Interviewer: How does a small helical binder grip a surface where greasy side chains lie among charged ones, spread over helices, strands and loops?

Designer: It has to cover the nonpolar patches while leaving nearby polar groups a partner or access to water. The target here is a DUF4313 domain-containing protein from Bacteroidales. Every structure and outcome we discuss is a computed prediction about the interface, not a measurement.

Interviewer: The target sequence is: MNKSNTLYWKTATDPAERIEVRLVLNSYIDNDNLYVGLESRSKENPECWESYTDITVNLNSLPPFHAYVDNRDCNRHVHDFLTSNRIAEPAGFEYQGFRMFRFNPDRLKELAPEQFKTINAKLPPQDDMIKDIIYQERRFPLRTV

The starting minibinder, our first parent, is: GSKLDLSKLSDEEFERAVEAFQVFYILYVNGIASPEAKKRLLQNFLKDHPSVDIDDVYDLLVELAERAKRR

Predicted structure:
């Protein structure tokens, strides 16, 4: 069995063309939101990677590993790219024309381990207080149901 | 419509509710998206519970968000 973390991107203009890509992970300076982008392998020098496209769009602050995704123009297949590679799934919200996705931390760590380690330390800590509030309501409802 | 009973959700459904609340909380505390836009998020989550009153769920999540802000 050939298990590979090699990613292939389907171009917008040629349904048979596949570009070898790798994830770029970072955080946005102004609000620490998750950044995800792609580099493509250089055809001229295959040892090199070149900037290719941004996957995420930075708008309002979001919880860890949530991001709006840009599916315009060359990115028109990005939603399928994210789901078929188990990188992210739709979160059920759309803002300013961009769908929000929840990115899979385990998959990001698998695909870009060194970058994941760096950004994981910068992303806002998971707010366990938020989880505790809704768990408390489930167990001890203050409202009649 | 009926009220959403969190104790009756499966564990899988409840985990999705937790994620929806996390997103809701950020939108709420930052004053982002109209109430109608936030209710559309809830409608997608509640698509398998068509009898549940969306306005009631919205009010519940506002109350929970206010509790979270106080902590």
């Amino acid at each position: 069995m050939n298990k590979s973390n090699t990613l292939y991107w389907k171009t917008a203009t040629d349904p048979a063309e596949r570009i070898e890509v790798r994830l770029v992970l970072n955080s946005y300076i102004d609000n620490d939101n998750l950044y995800v982008g792609l580099e493509s392998r250089s055809k001229e020098n295959p040892e090199c990677w070149e900037s290719y496209t941004d996957i995420t769009v930075n708008l309002n602050s979001l919880p860890p590993f949530h991001a709006y995704v840009d599916n315009r123009d060359c990115n028109r297949h990005v939603h399928d790219f994210l789901t078929s590679n188990r990188i992210a799934e739709p979160a059920g919200f759309e803002y300013q024309g961009f769908r929000m996705f929840r990115f899979n931390p385990d998959r990001l760590k698998e695909l870009a381990p060194e970058q994941f380690k760096t950004i994981n330390a910068k992303l806002p800590p998971q707010d366990d207080m938020i989880k505790d509030i809704i768990y408390q309501e489930r167990r001890f409802p203050l409202r009649t149901v | 419509g009926s009220k959403l009973d969190l104790s009756k959700l499966s564990d899988e459904e409840f985990e999705r509710a937790v994620e929806a609340f996390q997103v809701f909380y950020i939108l709420y505390v930052n004053g982002i998206a109209s109430p109608e836009a936030k209710k559309r998020l809830l409608q997608n989550f509640l698509k398998d519970h068509p009898s549940v009153d969306i306005d009631d769920v919205y009010d519940l999540l506002v109350e929970l968000a206010e509790r979270a802000k106080r902590r």

What happens when the binder takes E19K, I26K and L41M together?

Designer: That variant ranks far worse. In the parent, helix 1 pairs E19 with target R102 and rests I26 against target L62 and P63, while L41 in helix 2 only grazes the target. Lysines could bring repulsion and bury a charge, but the variant has no reliable pose, and the changes can't be separated.

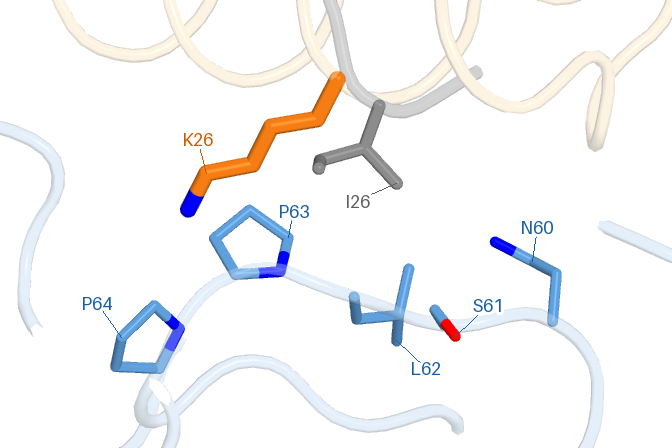
I26K overlaid on the parent's pose near target L62 and P63, with the old side chain gray, the new one orange and target residues blue. Each close-up shows one of several predicted models, with close polar atoms joined by dashes; the text follows the consensus of the predictions, so the two can differ.

Interviewer: And R67E, in helix 3?

Designer: It scores below the parent. R67 forms a salt bridge with target E137 and touches target L142. The new placement is uncertain, but glutamate would presumably set acid against acid.

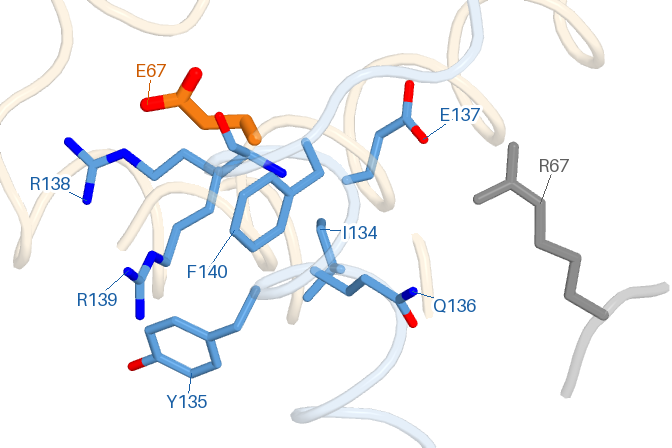
R67E overlaid on the parent's pose near target E137 and R138.

Interviewer: What about E15D, Q22L and L64V?

Designer: Together they are predicted to impair binding severely, with no dependable pose. Binder E15 hydrogen-bonds to target Y135, Q22 meets target P63 and I130, and L64 covers target I133, I134 and E137. The shorter aspartate and valine may fall short of their partners, though any of the changes could be responsible.

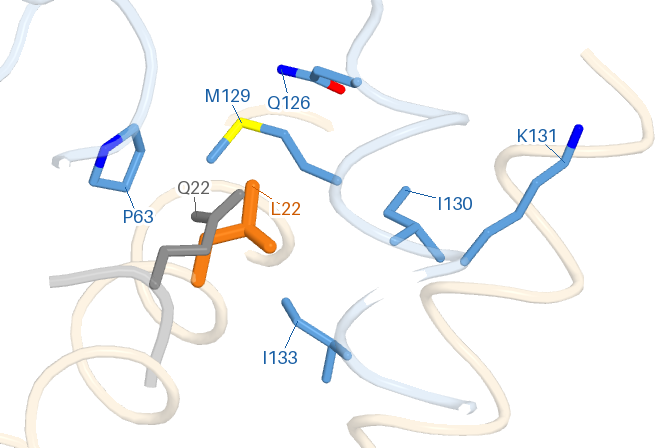
Q22L near target P63, Q126 and I130.

Interviewer: How does E19F do alone?

Designer: It ranks far worse. Phenylalanine can't form the salt bridge to target R102, and its ring may crowd a polar spot. Without a trustworthy pose, I can't distinguish lost charge from added bulk.

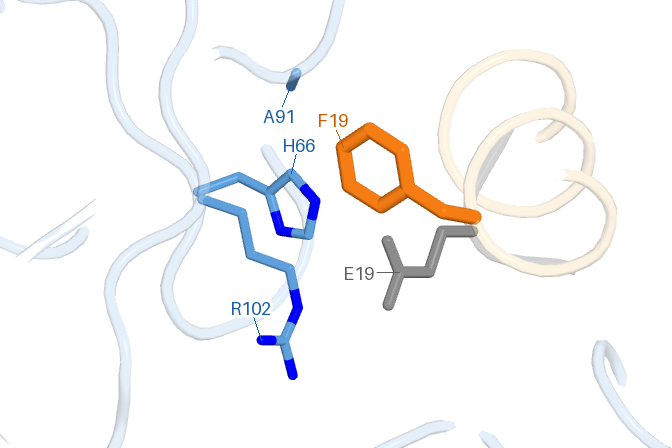
E19F overlaid on the parent's pose near target H66, A91 and R102.

Interviewer: And I32L, in the loop after helix 1?

Designer: It is predicted to destabilize the complex greatly. I32 nestles against target N60 and Y95, and the leucine variant finds no convincing placement. These residues are isomers, so shape is the likely issue: isoleucine branches right beside the backbone, leucine one carbon farther out.

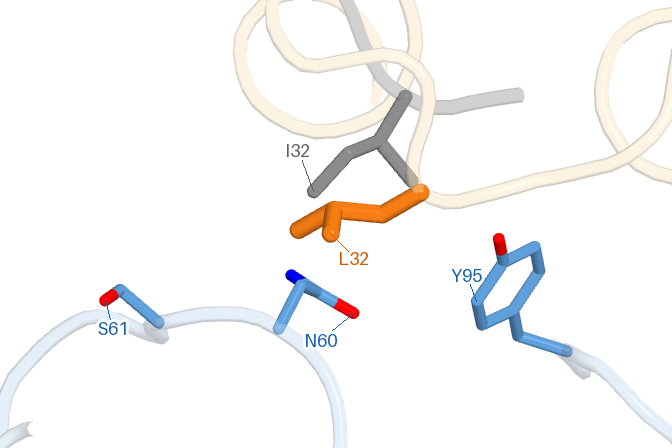
I32L overlaid on the parent's pose near target N60, S61 and Y95.

Interviewer: What does N30Q do, at the end of helix 1?

Designer: It scores far above the parent and replaces it. N30 has no lasting contact, whereas Q30 lies against target N60 and hydrogen-bonds to both N60 and the backbone of S61. The extra methylene apparently brings the amide within reach. Elsewhere, binder N44 gains contact with target A91 and G92.

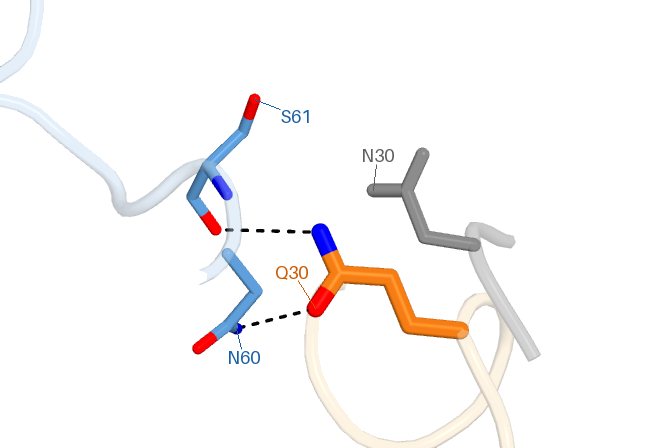
N30Q beside target N60 and S61.

Interviewer: With Q30 in place, what about Q22R, L41M and A65S?

Designer: That combination ranks worse. R22 keeps the contact with target P63, trades Q126 for I130 and forms a salt bridge with D128. Binder M41 touches target G92 and F93, replacing a backbone hydrogen bond to G92, and position 65 stays off the interface. Meanwhile, binder D11 and E19 lose their salt bridges to target R138 and R102. A new ion pair doesn't guarantee a net gain.

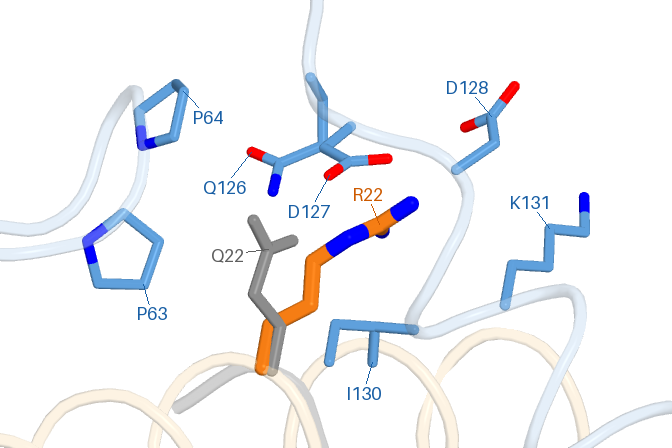
Q22R near target P63, D128 and I130.

Interviewer: And I32Y?

Designer: It scores far below the parent. The isoleucine's fit against target N60 and Y95 gives way to an unresolved pose. Tyrosine is larger and, like leucine, lacks the branch beside the backbone, which may matter in this loop.

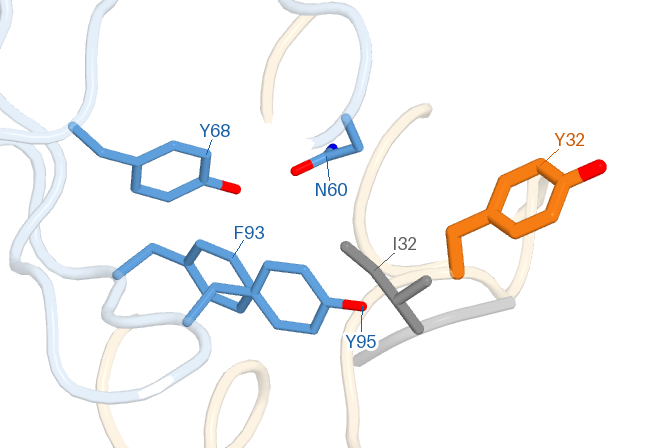
I32Y overlaid on the parent's pose near target N60, F93 and Y95.

Interviewer: How about F45Y, in helix 2?

Designer: It ranks about level, so the parent stays. F45 has no consistent target contact, while Y45 hydrogen-bonds to target H66 and touches A91. However, binder L41 loses its backbone bond to target G92, so gains and losses may cancel.

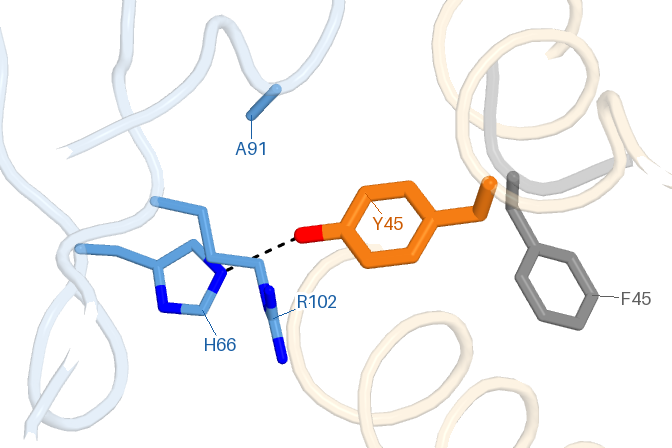
F45Y near target H66, A91 and R102.

Interviewer: And its neighbor, with N44Q?

Designer: That is predicted to impair binding sharply. N44 sits against target A91 and G92 and hydrogen-bonds to the A91 backbone, whereas Q44 only skims that loop. Farther away, binder R67 loses its salt bridge to target E137. The lengthening that suits position 30 seems to overshoot here.

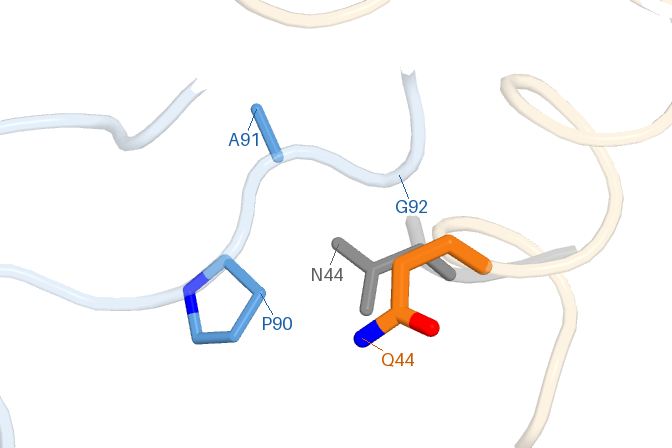
N44Q beside target P90, A91 and G92.

Interviewer: What comes of A17V, I32V and N44T?

Designer: The variant ranks better and becomes the parent. Like the alanine, V17 in helix 1 only brushes target I134. V32 keeps target Y95 but lets go of N60, and T44 stays against A91 and G92 without the hydrogen bond. Binder K3 also gains a salt bridge to target E137 and a bond to the L142 backbone. Valine preserves isoleucine's branching and threonine is compact, which fits the earlier results, but no single change can take the credit.

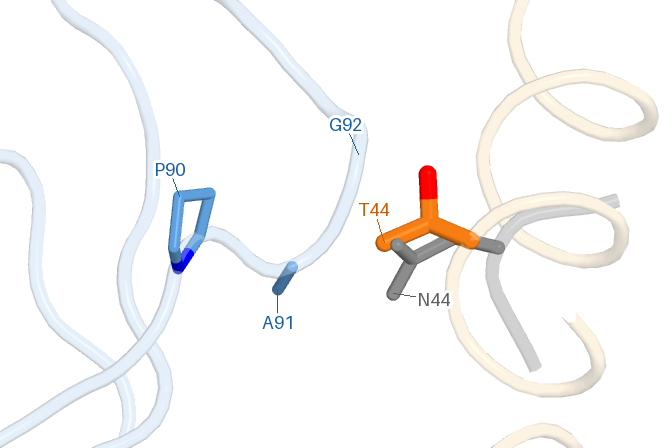
N44T beside target P90, A91 and G92.

Interviewer: What about Q22M on that parent?

Designer: The score is essentially unchanged, and Q22 stays. The glutamine is now only loosely in touch with the target, while methionine settles against target D127, I130 and K131. Binder K3 loses its bond to target L142, and the closer packing brings no net benefit.

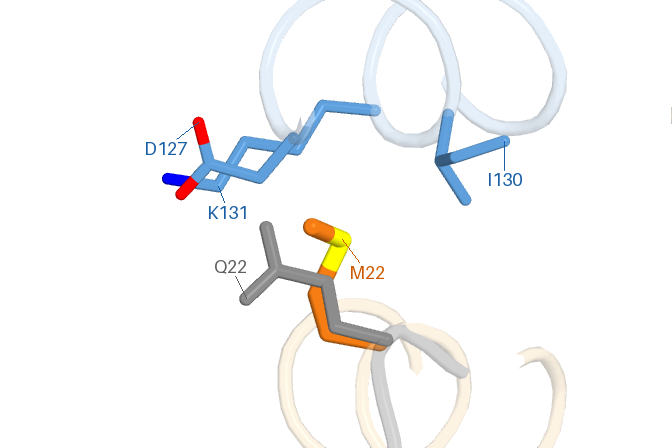
Q22M near target D127, I130 and K131.

Interviewer: And R16K, in helix 1?

Designer: It ranks much the same and isn't kept. R16 lies near the like charge of target R102, while K16 makes no persistent contact. Any relief from repulsion may be offset by other losses, including binder E19's salt bridge to R102.

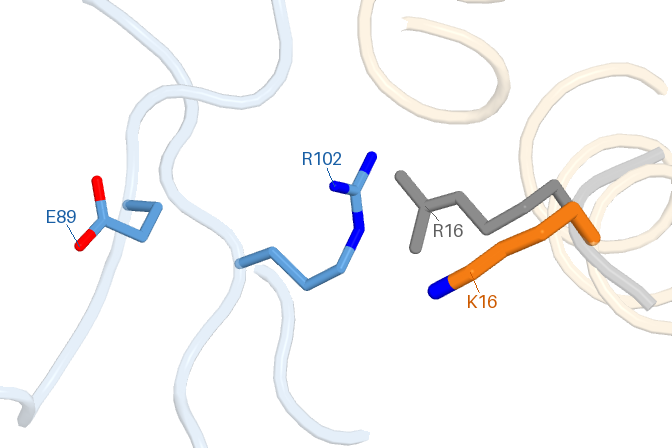
R16K near target E89 and R102.

Interviewer: How do L9S, L60I and E63Y fare?

Designer: They are predicted to destabilize the complex markedly, leaving no credible pose. In the parent, loop residue L9 hydrogen-bonds through its backbone to target R138. In helix 3, L60 leans on target E137 and E63 grazes target L142. Serine could make the same backbone bond, so altered loop shape or helix packing may be involved, but the contacts don't settle it.

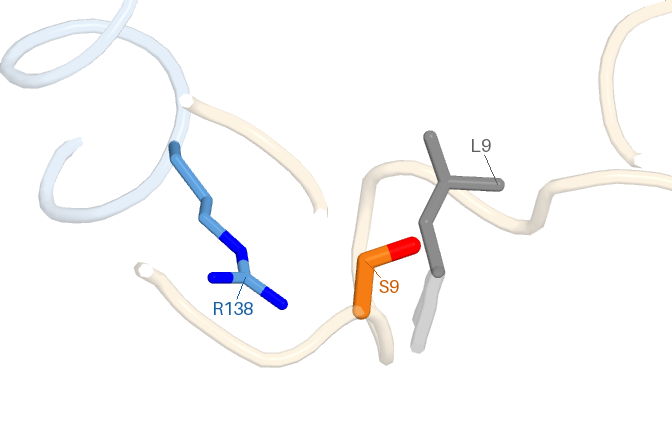
L9S overlaid on the parent's pose beside target R138.

Interviewer: And K3S, F21L and E63Q?

Designer: This variant scores far below the parent. Near the binder's N terminus, S3 loses the lysine's links to target E137 and L142. L21 still meets target I130 and I134, though with a smaller side chain than phenylalanine, and Q63 remains peripheral. Lost charge pairing or thinner nonpolar cover could each contribute.

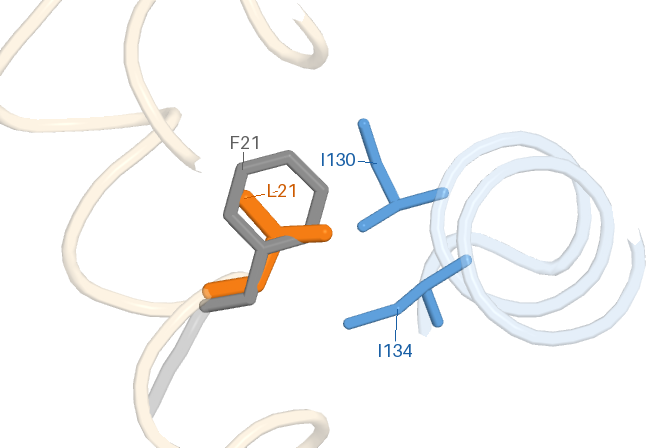
F21L beside target I130 and I134.

Interviewer: What does L41V do?

Designer: It is predicted to improve binding and is kept. Leucine's backbone hydrogen bond to target G92 gives way to valine packing against G92 and F93. Binder V32 also reaches F93, and Q22 bonds to the backbone of target D127. The shorter side chain may let the binder seat better, since methionine touches the same residues but appears only in combinations that rank worse. E19's salt bridge disappears, so that pair seems dispensable here.

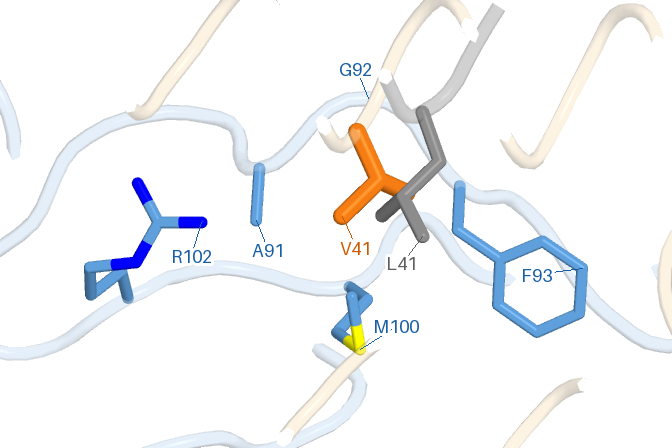
L41V near target A91, G92 and F93.

Interviewer: Which design comes out best overall?

Designer: This last one, carrying A17V, N30Q, I32V, L41V and N44T. It ranks far better than the start, with a confidently predicted interface.

Its sequence is: GSKLDLSKLSDEEFERVVEAFQVFYILYVQGVASPEAKKRVLQTFLKDHPSVDIDDVYDLLVELAERAKRR

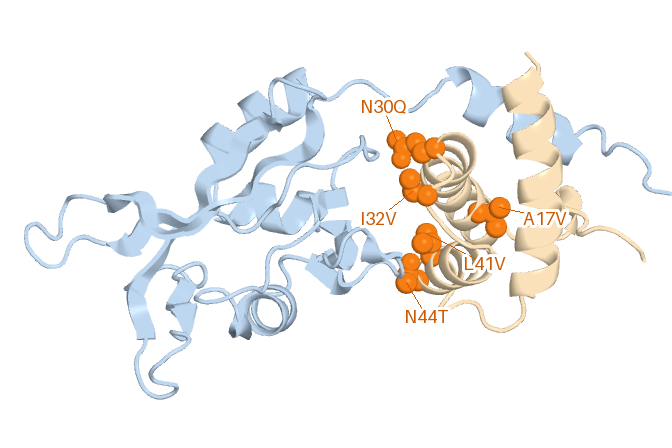
The whole final complex, with the target pale blue, the binder pale orange and side chains that differ from the start as orange spheres.

Interviewer: So what does this target want from a binder?

Designer: The predictions favor nonpolar cover for the target helix bearing I130, I133, I134 and Y135, supplied by binder L6, F14, V18, F21, Y25 and L64. Polar partners flank it: binder D11 for target R138, E15 for Y135 and R67 for E137. Most of these are never changed alone, so their roles rest mainly on the modelled contacts.

Around target F93 and Y95, the predictions favor compact, beta-branched side chains at binder positions 32 and 41, supported by L27, A33 and A37. Position 44 suits a short polar residue, and in the final model T44 hydrogen-bonds to target R102 and the A91 backbone. Position 30 suits glutamine, long enough to reach target N60 and S61.

They disfavor an acid at binder position 67, phenylalanine at 19, leucine or tyrosine at 32, and glutamine at 44. Extra contacts at 22 or 45 bring no predicted gain, so side-chain reach and shape appear to matter more than simply touching more of the target.